Q: An arginine on one of the target's helices sits amid hydrophobic side chains, with a second arginine a turn away. What protein is this, and what faces it?

A: The target is a bacterial protein containing the C-terminal domain of DnaA, the chromosomal replication initiator, and the binder is a nanobody. Everything here, structure and outcome alike, is a prediction that draws on no binding measurements.

Target: MPDIFHAVDSVFGNDPTLARVLKIYLCRQHTVEKLKVIGTNFGISASAVSHACKRVTDRIRINSKLRKKIEKINKKLNRSRSKT

Starting nanobody: QVQLVESGGGSAQPGGSLRLSCAVSGSTSSIDAVGWFRQAPGKQRELVARIYSLGGEKNYADSVKGRFTISRDNGWNTVYLQSNSLKPEDSAVYYCNVDLFYSETGPGGDYWGQGTQVTVSS

The predicted pose of the binder on its target:
Amino acid sequence: MPDIFHAVDSVFGNDPTLARVLKIYLCRQHTVEKLKVIGTNFGISASAVSHACKRVTDRIRINSKLRKKIEKINKKLNRSRSKT
Amino acid sequence: QVQLVESGGGSAQPGGSLRLSCAVSGSTSSIDAVGWFRQAPGKQRELVARIYSLGGEKNYADSVKGRFTISRDNGWNTVYLQSNSLKPEDSAVYYCNVDLFYSETGPGGDYWGQGTQVTVSS
Repeated sequence: MPDIFHAVDSVFGNDPTLARVLKIYLCRQHTVEKLKVIGTNFGISASAVSHACKRVTDRIRINSKLRKKIEKINKKLNRSRSKT
Repeated sequence: QVQLVESGGGSAQPGGSLRLSCAVSGSTSSIDAVGWFRQAPGKQRELVARIYSLGGEKNYADSVKGRFTISRDNGWNTVYLQSNSLKPEDSAVYYCNVDLFYSETGPGGDYWGQGTQVTVSS
């Protein structure tokens, strides 16, 4: 998870609300952790994690600028993991 | 927790304008969307306009497109509905609504203000 948080902050660090919800989303996308475990890292329930992820997915689908920024983060994460 | 206080309602003549305000306080870090809904007597509450925090997208009901504009001020402290070219059919109680990505203590929920009356004379 720390590599995910760093990557999000590098793109969205000046928007704390946006960065936090994207960290939740990307933890769900890039880890095998259960929703409850992800939620514990953010002080929220598993249901809250599920709700947040659904909302972010819907927003990415319809907002191309947001989608491109998410792709940039995914690229950073994949590149970091490949070199390790 | 989020608290909402609407203001700016009142009477207008047809073709007039009103600017509704929603003061948002409390825990605003998980806001997904802020919206304006309205309910006329004997009708179901309907969405008028919504603005999203993620990406800044705005949605409008077809009946208000081109006449109403939703906007926000710094940091989601105030959300506005600029209501131009008002018609008698716009008469309703207007409600501010905040929808959260999540709640810290449980499932995400939505919050409503008390409402502000808009009356457009015929």

Numbering runs sequentially along each chain, without an antibody scheme. The arginines are the target's R55 and R59. The binder's D32 forms salt bridges with both, and its D99 with R55, while L54, F101 and Y102 lie against nonpolar parts of the site.

Q: What do I31V and F101V do in the first trial?

A: They are predicted to weaken binding. The binder's F101, in CDR3, rests on the target's V21, R55 and V56, whereas I31 in CDR1 only grazes T17. The variant has no reliable placement on the target. Valine probably cannot fill the ring's space, though the two substitutions are not separated.

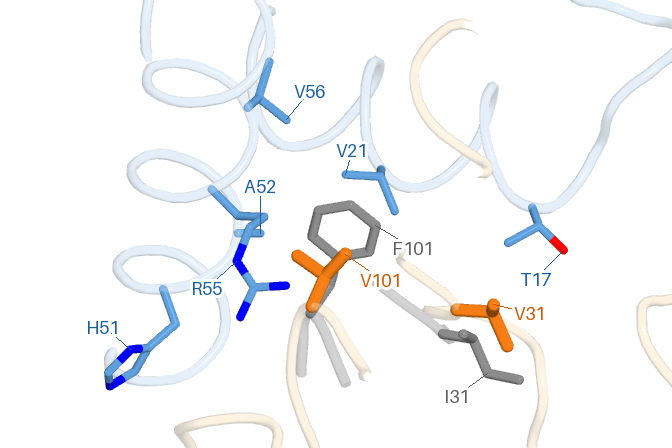
F101V and I31V near target T17, V21, R55 and V56, with old side chains gray, new ones orange and target residues blue. Only one of the repeated predictions is pictured each time, with dashes for its possible hydrogen bonds; some don't hold up in repeat predictions, and the text doesn't count them.

Q: What about Y52W with L54D, both in CDR2?

A: The calculation disfavors the pair. Y52 lies against the target's R59, and L54 sits among its L18, V56, R59 and L66. No dependable complex emerges afterward. Aspartate would put a charge into a largely oily patch, and tryptophan may be too bulky beside R59.

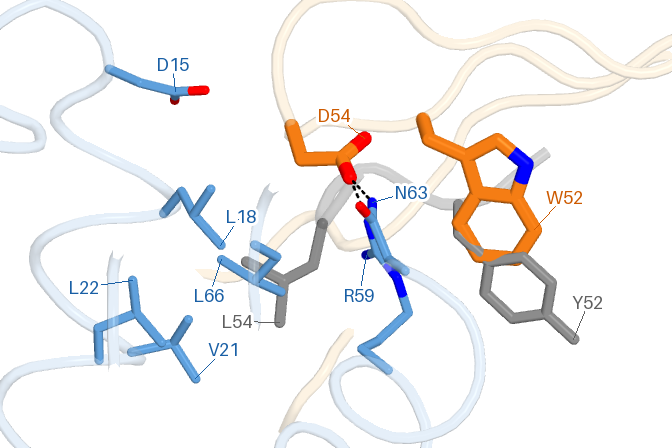
L54D and Y52W near target L18, R59 and L66.

Q: And F101A with P107M?

A: This variant is far less likely to bind, by the model, and its position is uncertain. Alanine removes the ring that covers the target's V21, R55 and V56. P107 only brushes S47, so the lost ring is the likelier cause.

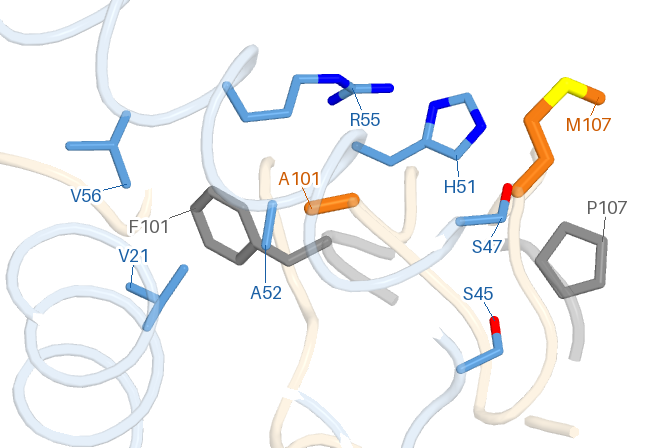
F101A and P107M near target V21, S47, R55 and V56.

Q: How do F101L and S103L fare?

A: Predicted binding weakens sharply, with no trustworthy arrangement of the chains. S103 scarcely meets the target's I44 and A48. Leucine keeps position 101 hydrophobic but lacks a flat face, which suggests that shape matters there, unless the leucine at 103 is responsible.

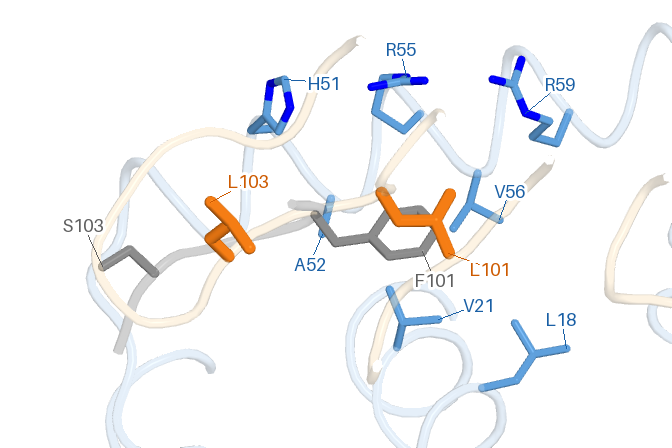
F101L and S103L near target V21, R55 and V56.

Q: What follows from E57D with Y102R?

A: The calculation strongly disfavors them and cannot place the binder reliably. E57 leans on the target's I62. Y102 hydrogen-bonds to R20 and nestles against I24, I44, A48 and A52. Arginine would bring a positive charge into that nonpolar hollow, next to the positive R20.

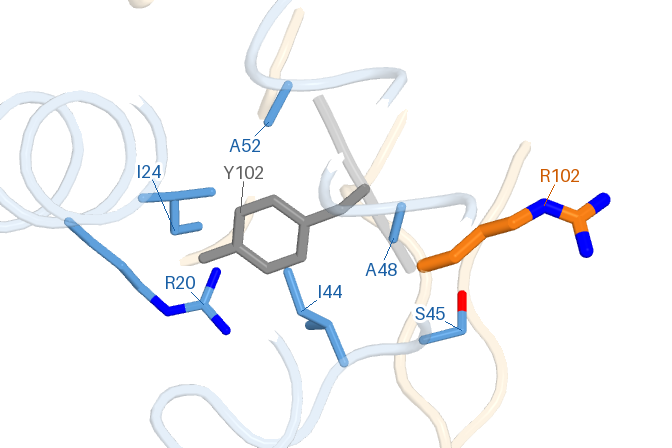
Y102R near target R20, I24, I44, A48 and A52.

Q: What happens with L54W and F101S?

A: Binding becomes much less likely, by the model, and no clear pose remains. Tryptophan may overfill the space by the target's L18, V56 and L66, while serine would leave V21 and R55 without their aromatic cover. Either could be enough.

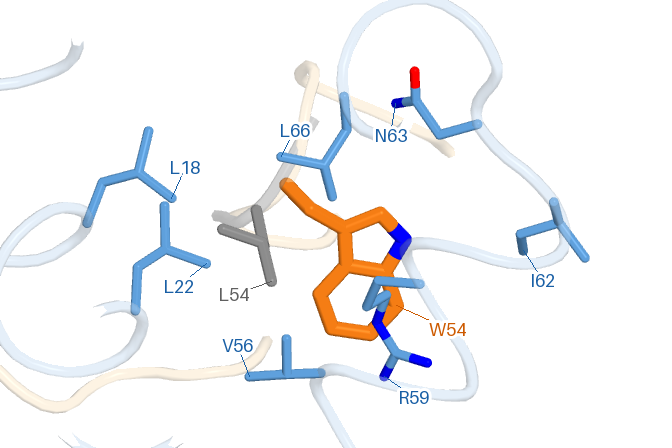
L54W near target L18, V56, R59 and L66, with the variant overlaid on the earlier pose.

Q: And D99G together with Y102R?

A: They are predicted to weaken binding greatly, leaving the docking unresolved. Glycine cannot make D99's salt bridge to the target's R55, and the tyrosine again leaves the hollow by I24 and I44. Y102R is shared with trial 5, which casts suspicion on it without isolating it.

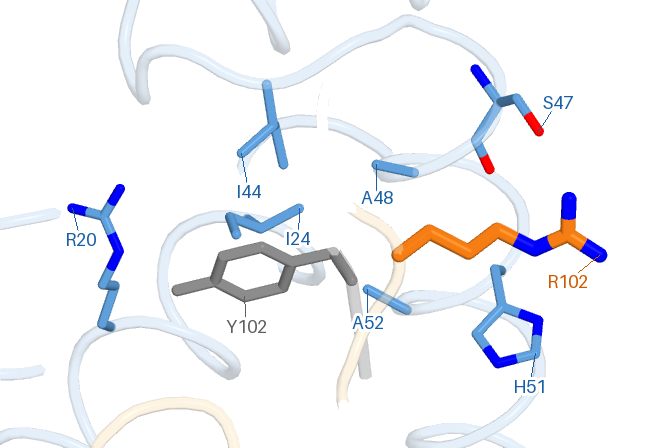
Y102R near target R20, I24 and I44, with the variant superposed on the earlier pose.

Q: What comes of S29G, D32Y, Y52R and F101R?

A: The set is heavily disfavored by the calculation, with no credible complex. Beforehand, S29 has a backbone hydrogen bond with the target's T17, D32 pairs with R55 and R59, and Y52 and F101 lie against those arginines. Removing an acid and adding two positive charges there plausibly causes repulsion.

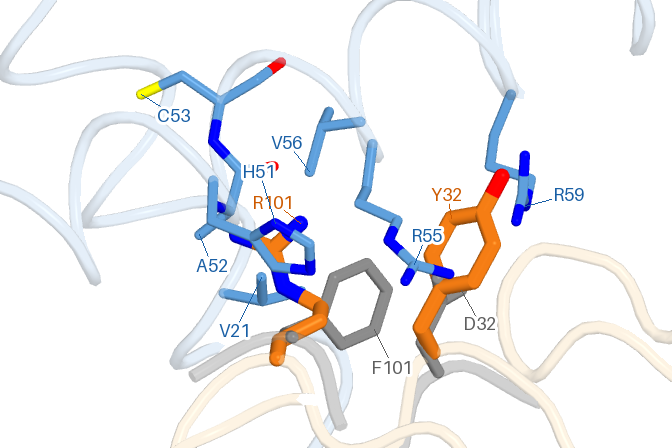
F101R and D32Y near target V21, R55 and R59, with the variant overlaid on the earlier pose.

Q: What do E104Q and P107K change?

A: Predicted binding stays about level. E104 skims the target's G43 and I44, and P107 skims S47. Afterward, Q104 shares a backbone-to-backbone hydrogen bond with S45, and K107 rests on H51. These new contacts bring no evident gain, so the starting design remains the running best.

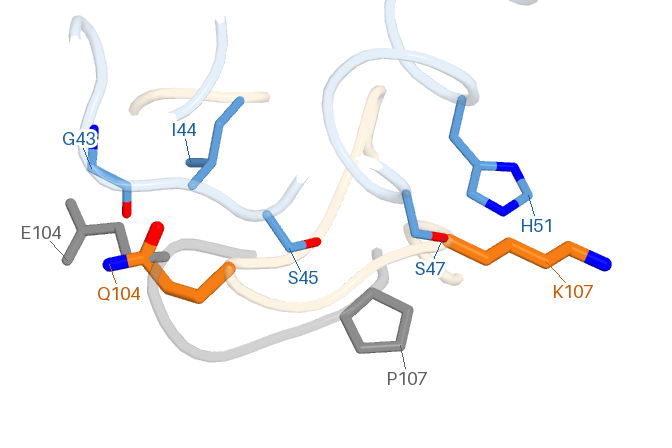
E104Q and P107K near target I44, S45, S47 and H51.

Q: How does the model treat T28S with E57D?

A: It rates this variant more likely to bind. Position 28 only grazes the target's T17, before and after. At 57, glutamate's packing on I62 gives way to a hydrogen bond from aspartate to N63, so the shorter acid may suit that loop, though T28S could contribute. Both substitutions enter the running best, and Y102R now looks the likelier culprit in trial 5.

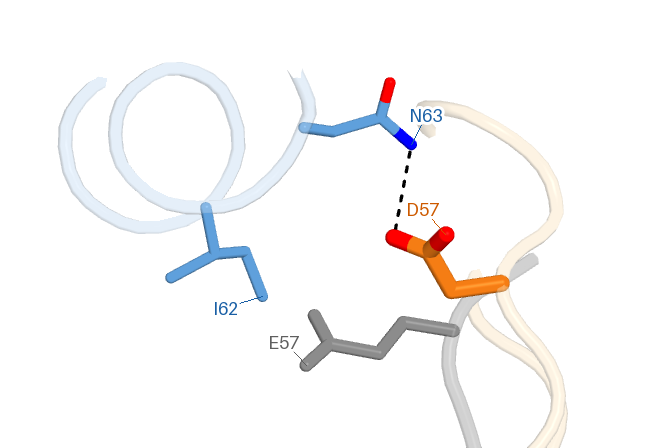
E57D beside target I62 and N63.

Q: What about D99G and G108Q in CDR3?

A: The pair is favored by the calculation and is carried forward. In the design it builds on, D99 hardly reaches the target's R55, so glycine probably costs little. G108 has no lasting contact, whereas Q108 lies on A48 and H51, a plausible source of the gain.

Elsewhere, the binder's F101 gains a backbone hydrogen bond with H51, D32 settles against R59, and Y52 reaches I62. Its E104 and T105 lose backbone hydrogen bonds with S45, and P107 leaves H51.

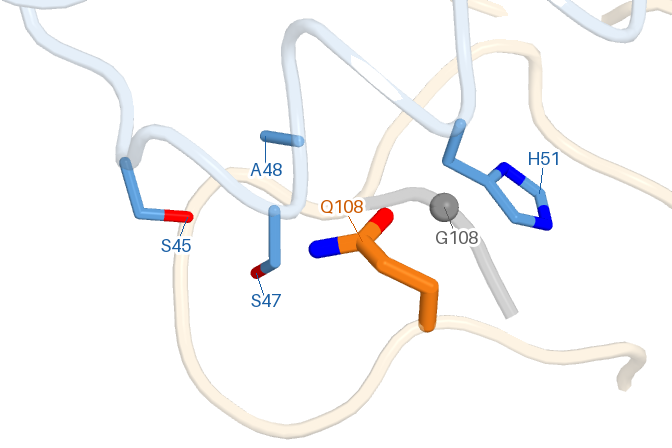
G108Q near target S47, A48 and H51, with the old binder laid onto the new pose.

Q: What happens when CDR2 takes Y52T, L54Q, G55E and D57M?

A: The model finds binding far less likely and yields no firm pose. In the running best, Y52 covers the target's R59 and I62, L54 touches L18, L22, V56, R59 and L66, and both G55's backbone and D57 hydrogen-bond to N63. So much packing and polar pairing change together that no single substitution can be blamed.

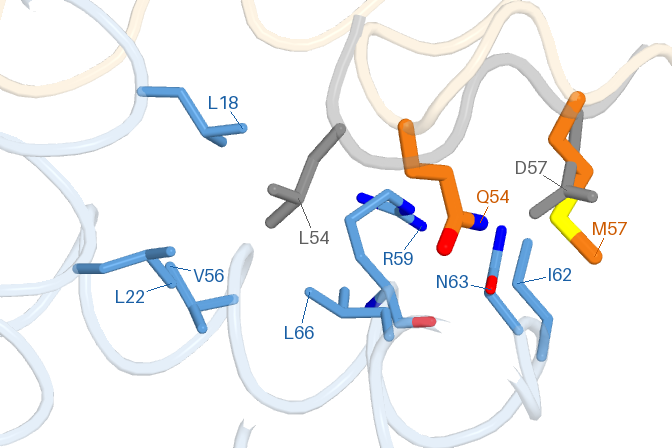
L54Q and D57M near target L22, V56, N63 and L66, with the variant superposed on the earlier pose.

Q: And S29G, S30G, D32N and G99D?

A: Together they are predicted to strengthen binding, and all join the running best. N32 still lies on the target's R55 but gives up D32's salt bridges to R55 and R59. The restored D99 now packs and pairs with R55, while the binder's D57 pairs with R59 and L54 gains a backbone hydrogen bond with it. Positions 29 and 30 stay peripheral.

Y52 loses I62, and the binder's L100 and D110 lose their bonds to R55. The arginines may be better served by their new acidic partners, but the credit belongs to the whole set.

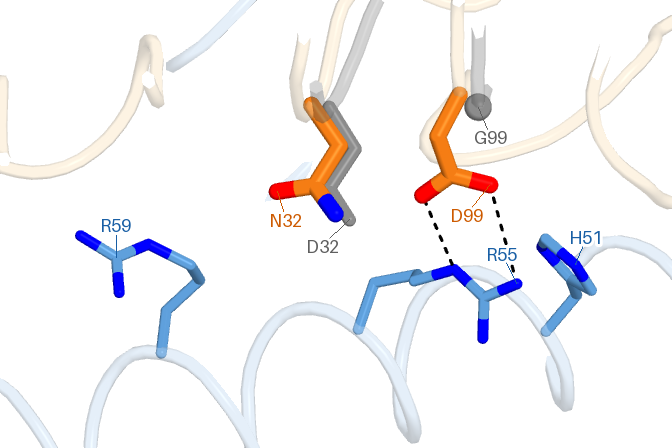
D32N and G99D near target H51, R55 and R59.

Q: What do D99W and E104F do?

A: They make binding much less likely, by the model. W99 still lies on the target's R55 but cannot form a salt bridge, and position 104 swaps a glancing touch on I44 for one on H51. The binder shifts: L54 and F101 lose their backbone hydrogen bonds with R59 and H51, and F101 leaves V56. Since glycine is tolerated at 99 in trial 11, bulk may matter alongside the lost charge.

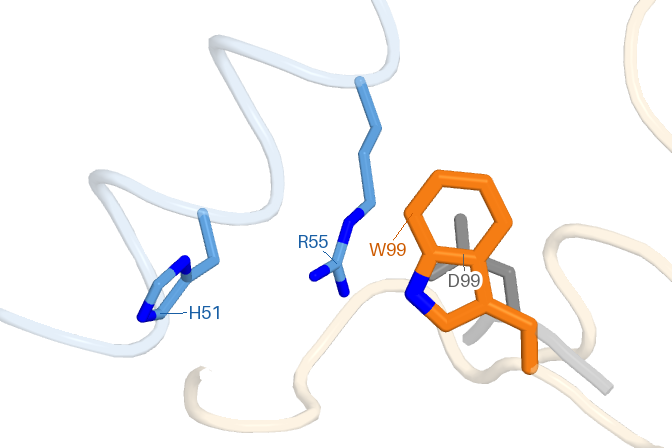
D99W beside target H51 and R55.

Q: How about N32D, L54T, G55Q and F101Q?

A: The calculation weighs heavily against them and finds no convincing pose. By now F101 contacts the target's L18, V21, R55 and V56, with backbone hydrogen bonds involving H51 and A52, and L54 rests on L22, V56, R59 and L66. Making both polar probably outweighs the return of aspartate at 32 or the change at G55, which only skirts R59 and N63.

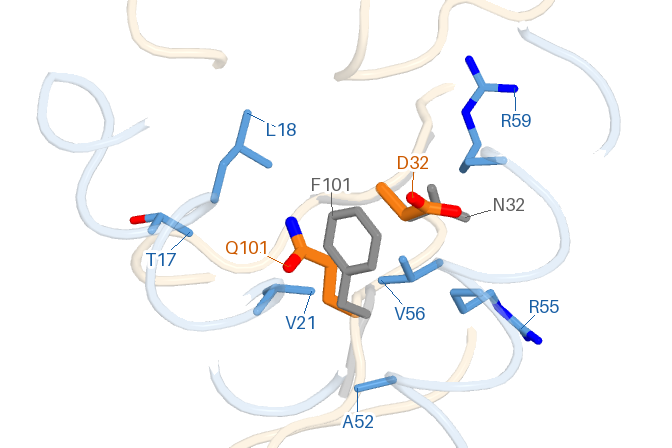
F101Q and N32D near target L18, V21, R55 and V56, with the variant overlaid on the earlier pose.

Q: What is the outcome for D99Y with S103N?

A: A large loss of binding is predicted, and the binder's placement becomes uncertain. S103 only brushes the target's A48, while D99 is salt-bridged to R55. As with tryptophan, a large neutral ring may fit poorly where the small acid sits.

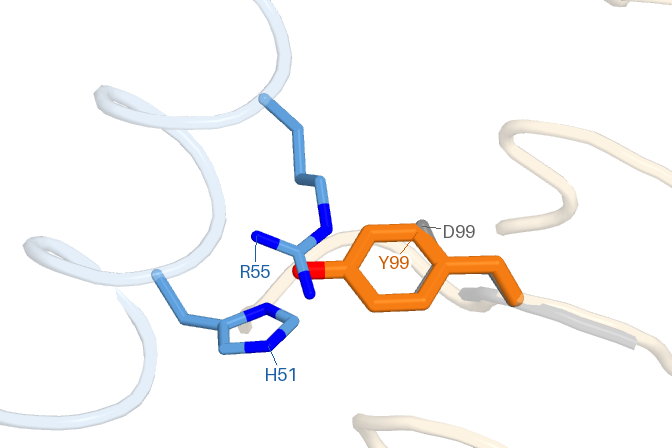
D99Y near target H51 and R55, with the variant superposed on the earlier pose.

Q: And G55A, L100Y, S103R and E104S?

A: This combination is strongly disfavored by the calculation, with no settled complex. The original residues make only fleeting contact with the target: G55 with R59 and N63, L100 with H51 and R55, S103 with A48, and E104 with I44. The contacts do not explain the result, though altered loop shapes might.

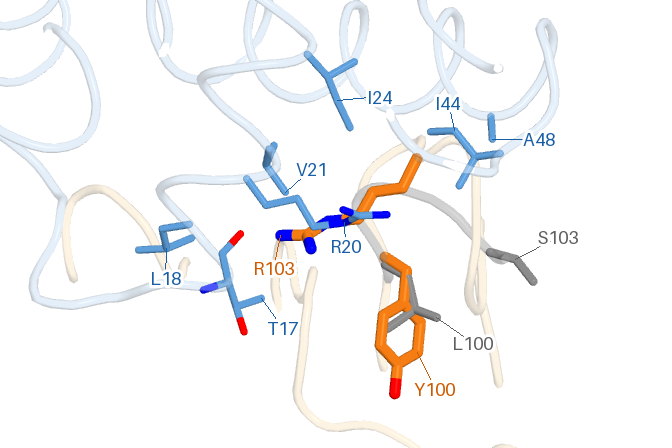
S103R and L100Y near target R20, V21, I24 and A48, with the variant overlaid on the earlier pose.

Q: What do L54E and S103D bring?

A: They are predicted to weaken binding severely. E54 touches the target's L18 and has backbone hydrogen bonds with R59 and N63, but it loses leucine's packing on L22, V56, R59 and L66 and sits near the like-charged D15. Position 103 still only grazes A48.

The binder's D57 loses its salt bridge and Q108 leaves A48 and H51, despite new packing by N32, Y52 and Y102. Lost hydrophobic contact and charge repulsion are plausible causes.

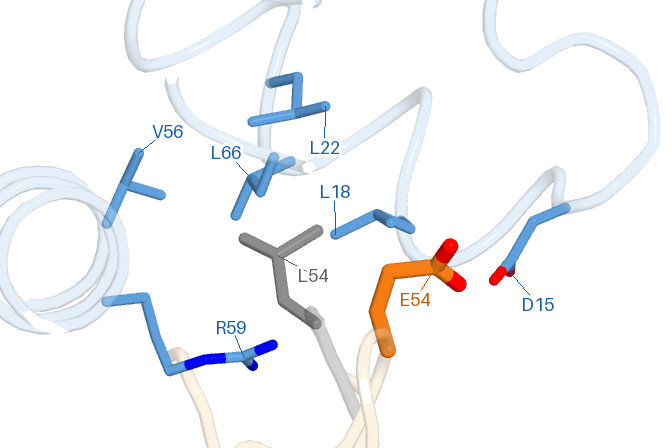
L54E near target D15, L18, L22, V56 and L66.

Q: What about Y52D with F101H?

A: By the model, the variant is far less likely to bind, and it has no reliable pose. Aspartate could in principle pair with the target's R59, but it removes the ring lying there. Histidine keeps a ring at 101, yet a smaller, more polar one, probably ill suited to L18, V21 and V56.

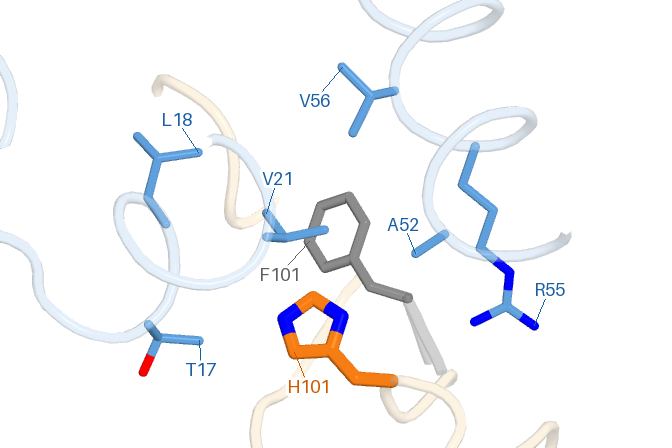
F101H near target L18, V21, R55 and V56.

Q: Which design is best overall?

A: The one from trial 13, carrying T28S, S29G, S30G, D32N, E57D and G108Q, with position 99 back at aspartate. It is far more likely to bind than the start, by the model, and its interface is predicted with confidence.

Final nanobody: QVQLVESGGGSAQPGGSLRLSCAVSGSSGGINAVGWFRQAPGKQRELVARIYSLGGDKNYADSVKGRFTISRDNGWNTVYLQSNSLKPEDSAVYYCNVDLFYSETGPQGDYWGQGTQVTVSS

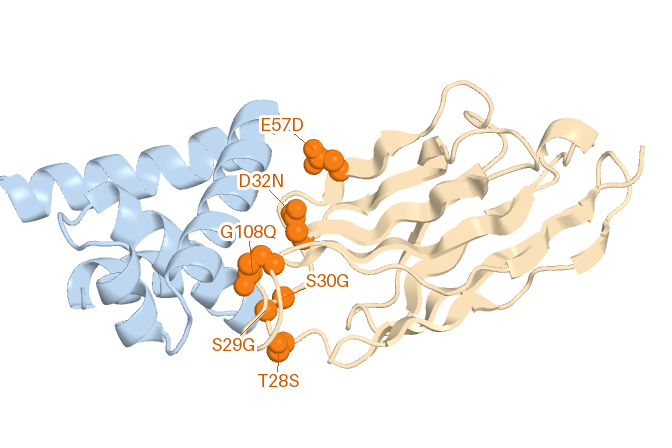
The whole final complex, with the target pale blue, the binder pale orange and side chains that differ from the start as orange spheres.

Q: What does this target want from a binder?

A: The predictions favor a nonpolar core: leucine at binder position 54 against the target's L22, V56 and L66, phenylalanine at 101 over L18, V21, R55 and V56, and tyrosine at 102 among I24, I44, A48 and A52, hydrogen-bonded to R20.

Around that core, they favor small acids facing the arginines, with the binder's D99 at R55 and its D57 at R59 and N63. The binder's N32 and Y52 lie along those same arginines, and its Q108 extends the contact to S47, A48 and H51.

The calculation disfavors variants with polar or oversized residues at 54, any tested replacement of Y52 or F101, arginine at 102, or large rings at 99. Because every trial combines substitutions, these preferences for single positions remain inferences.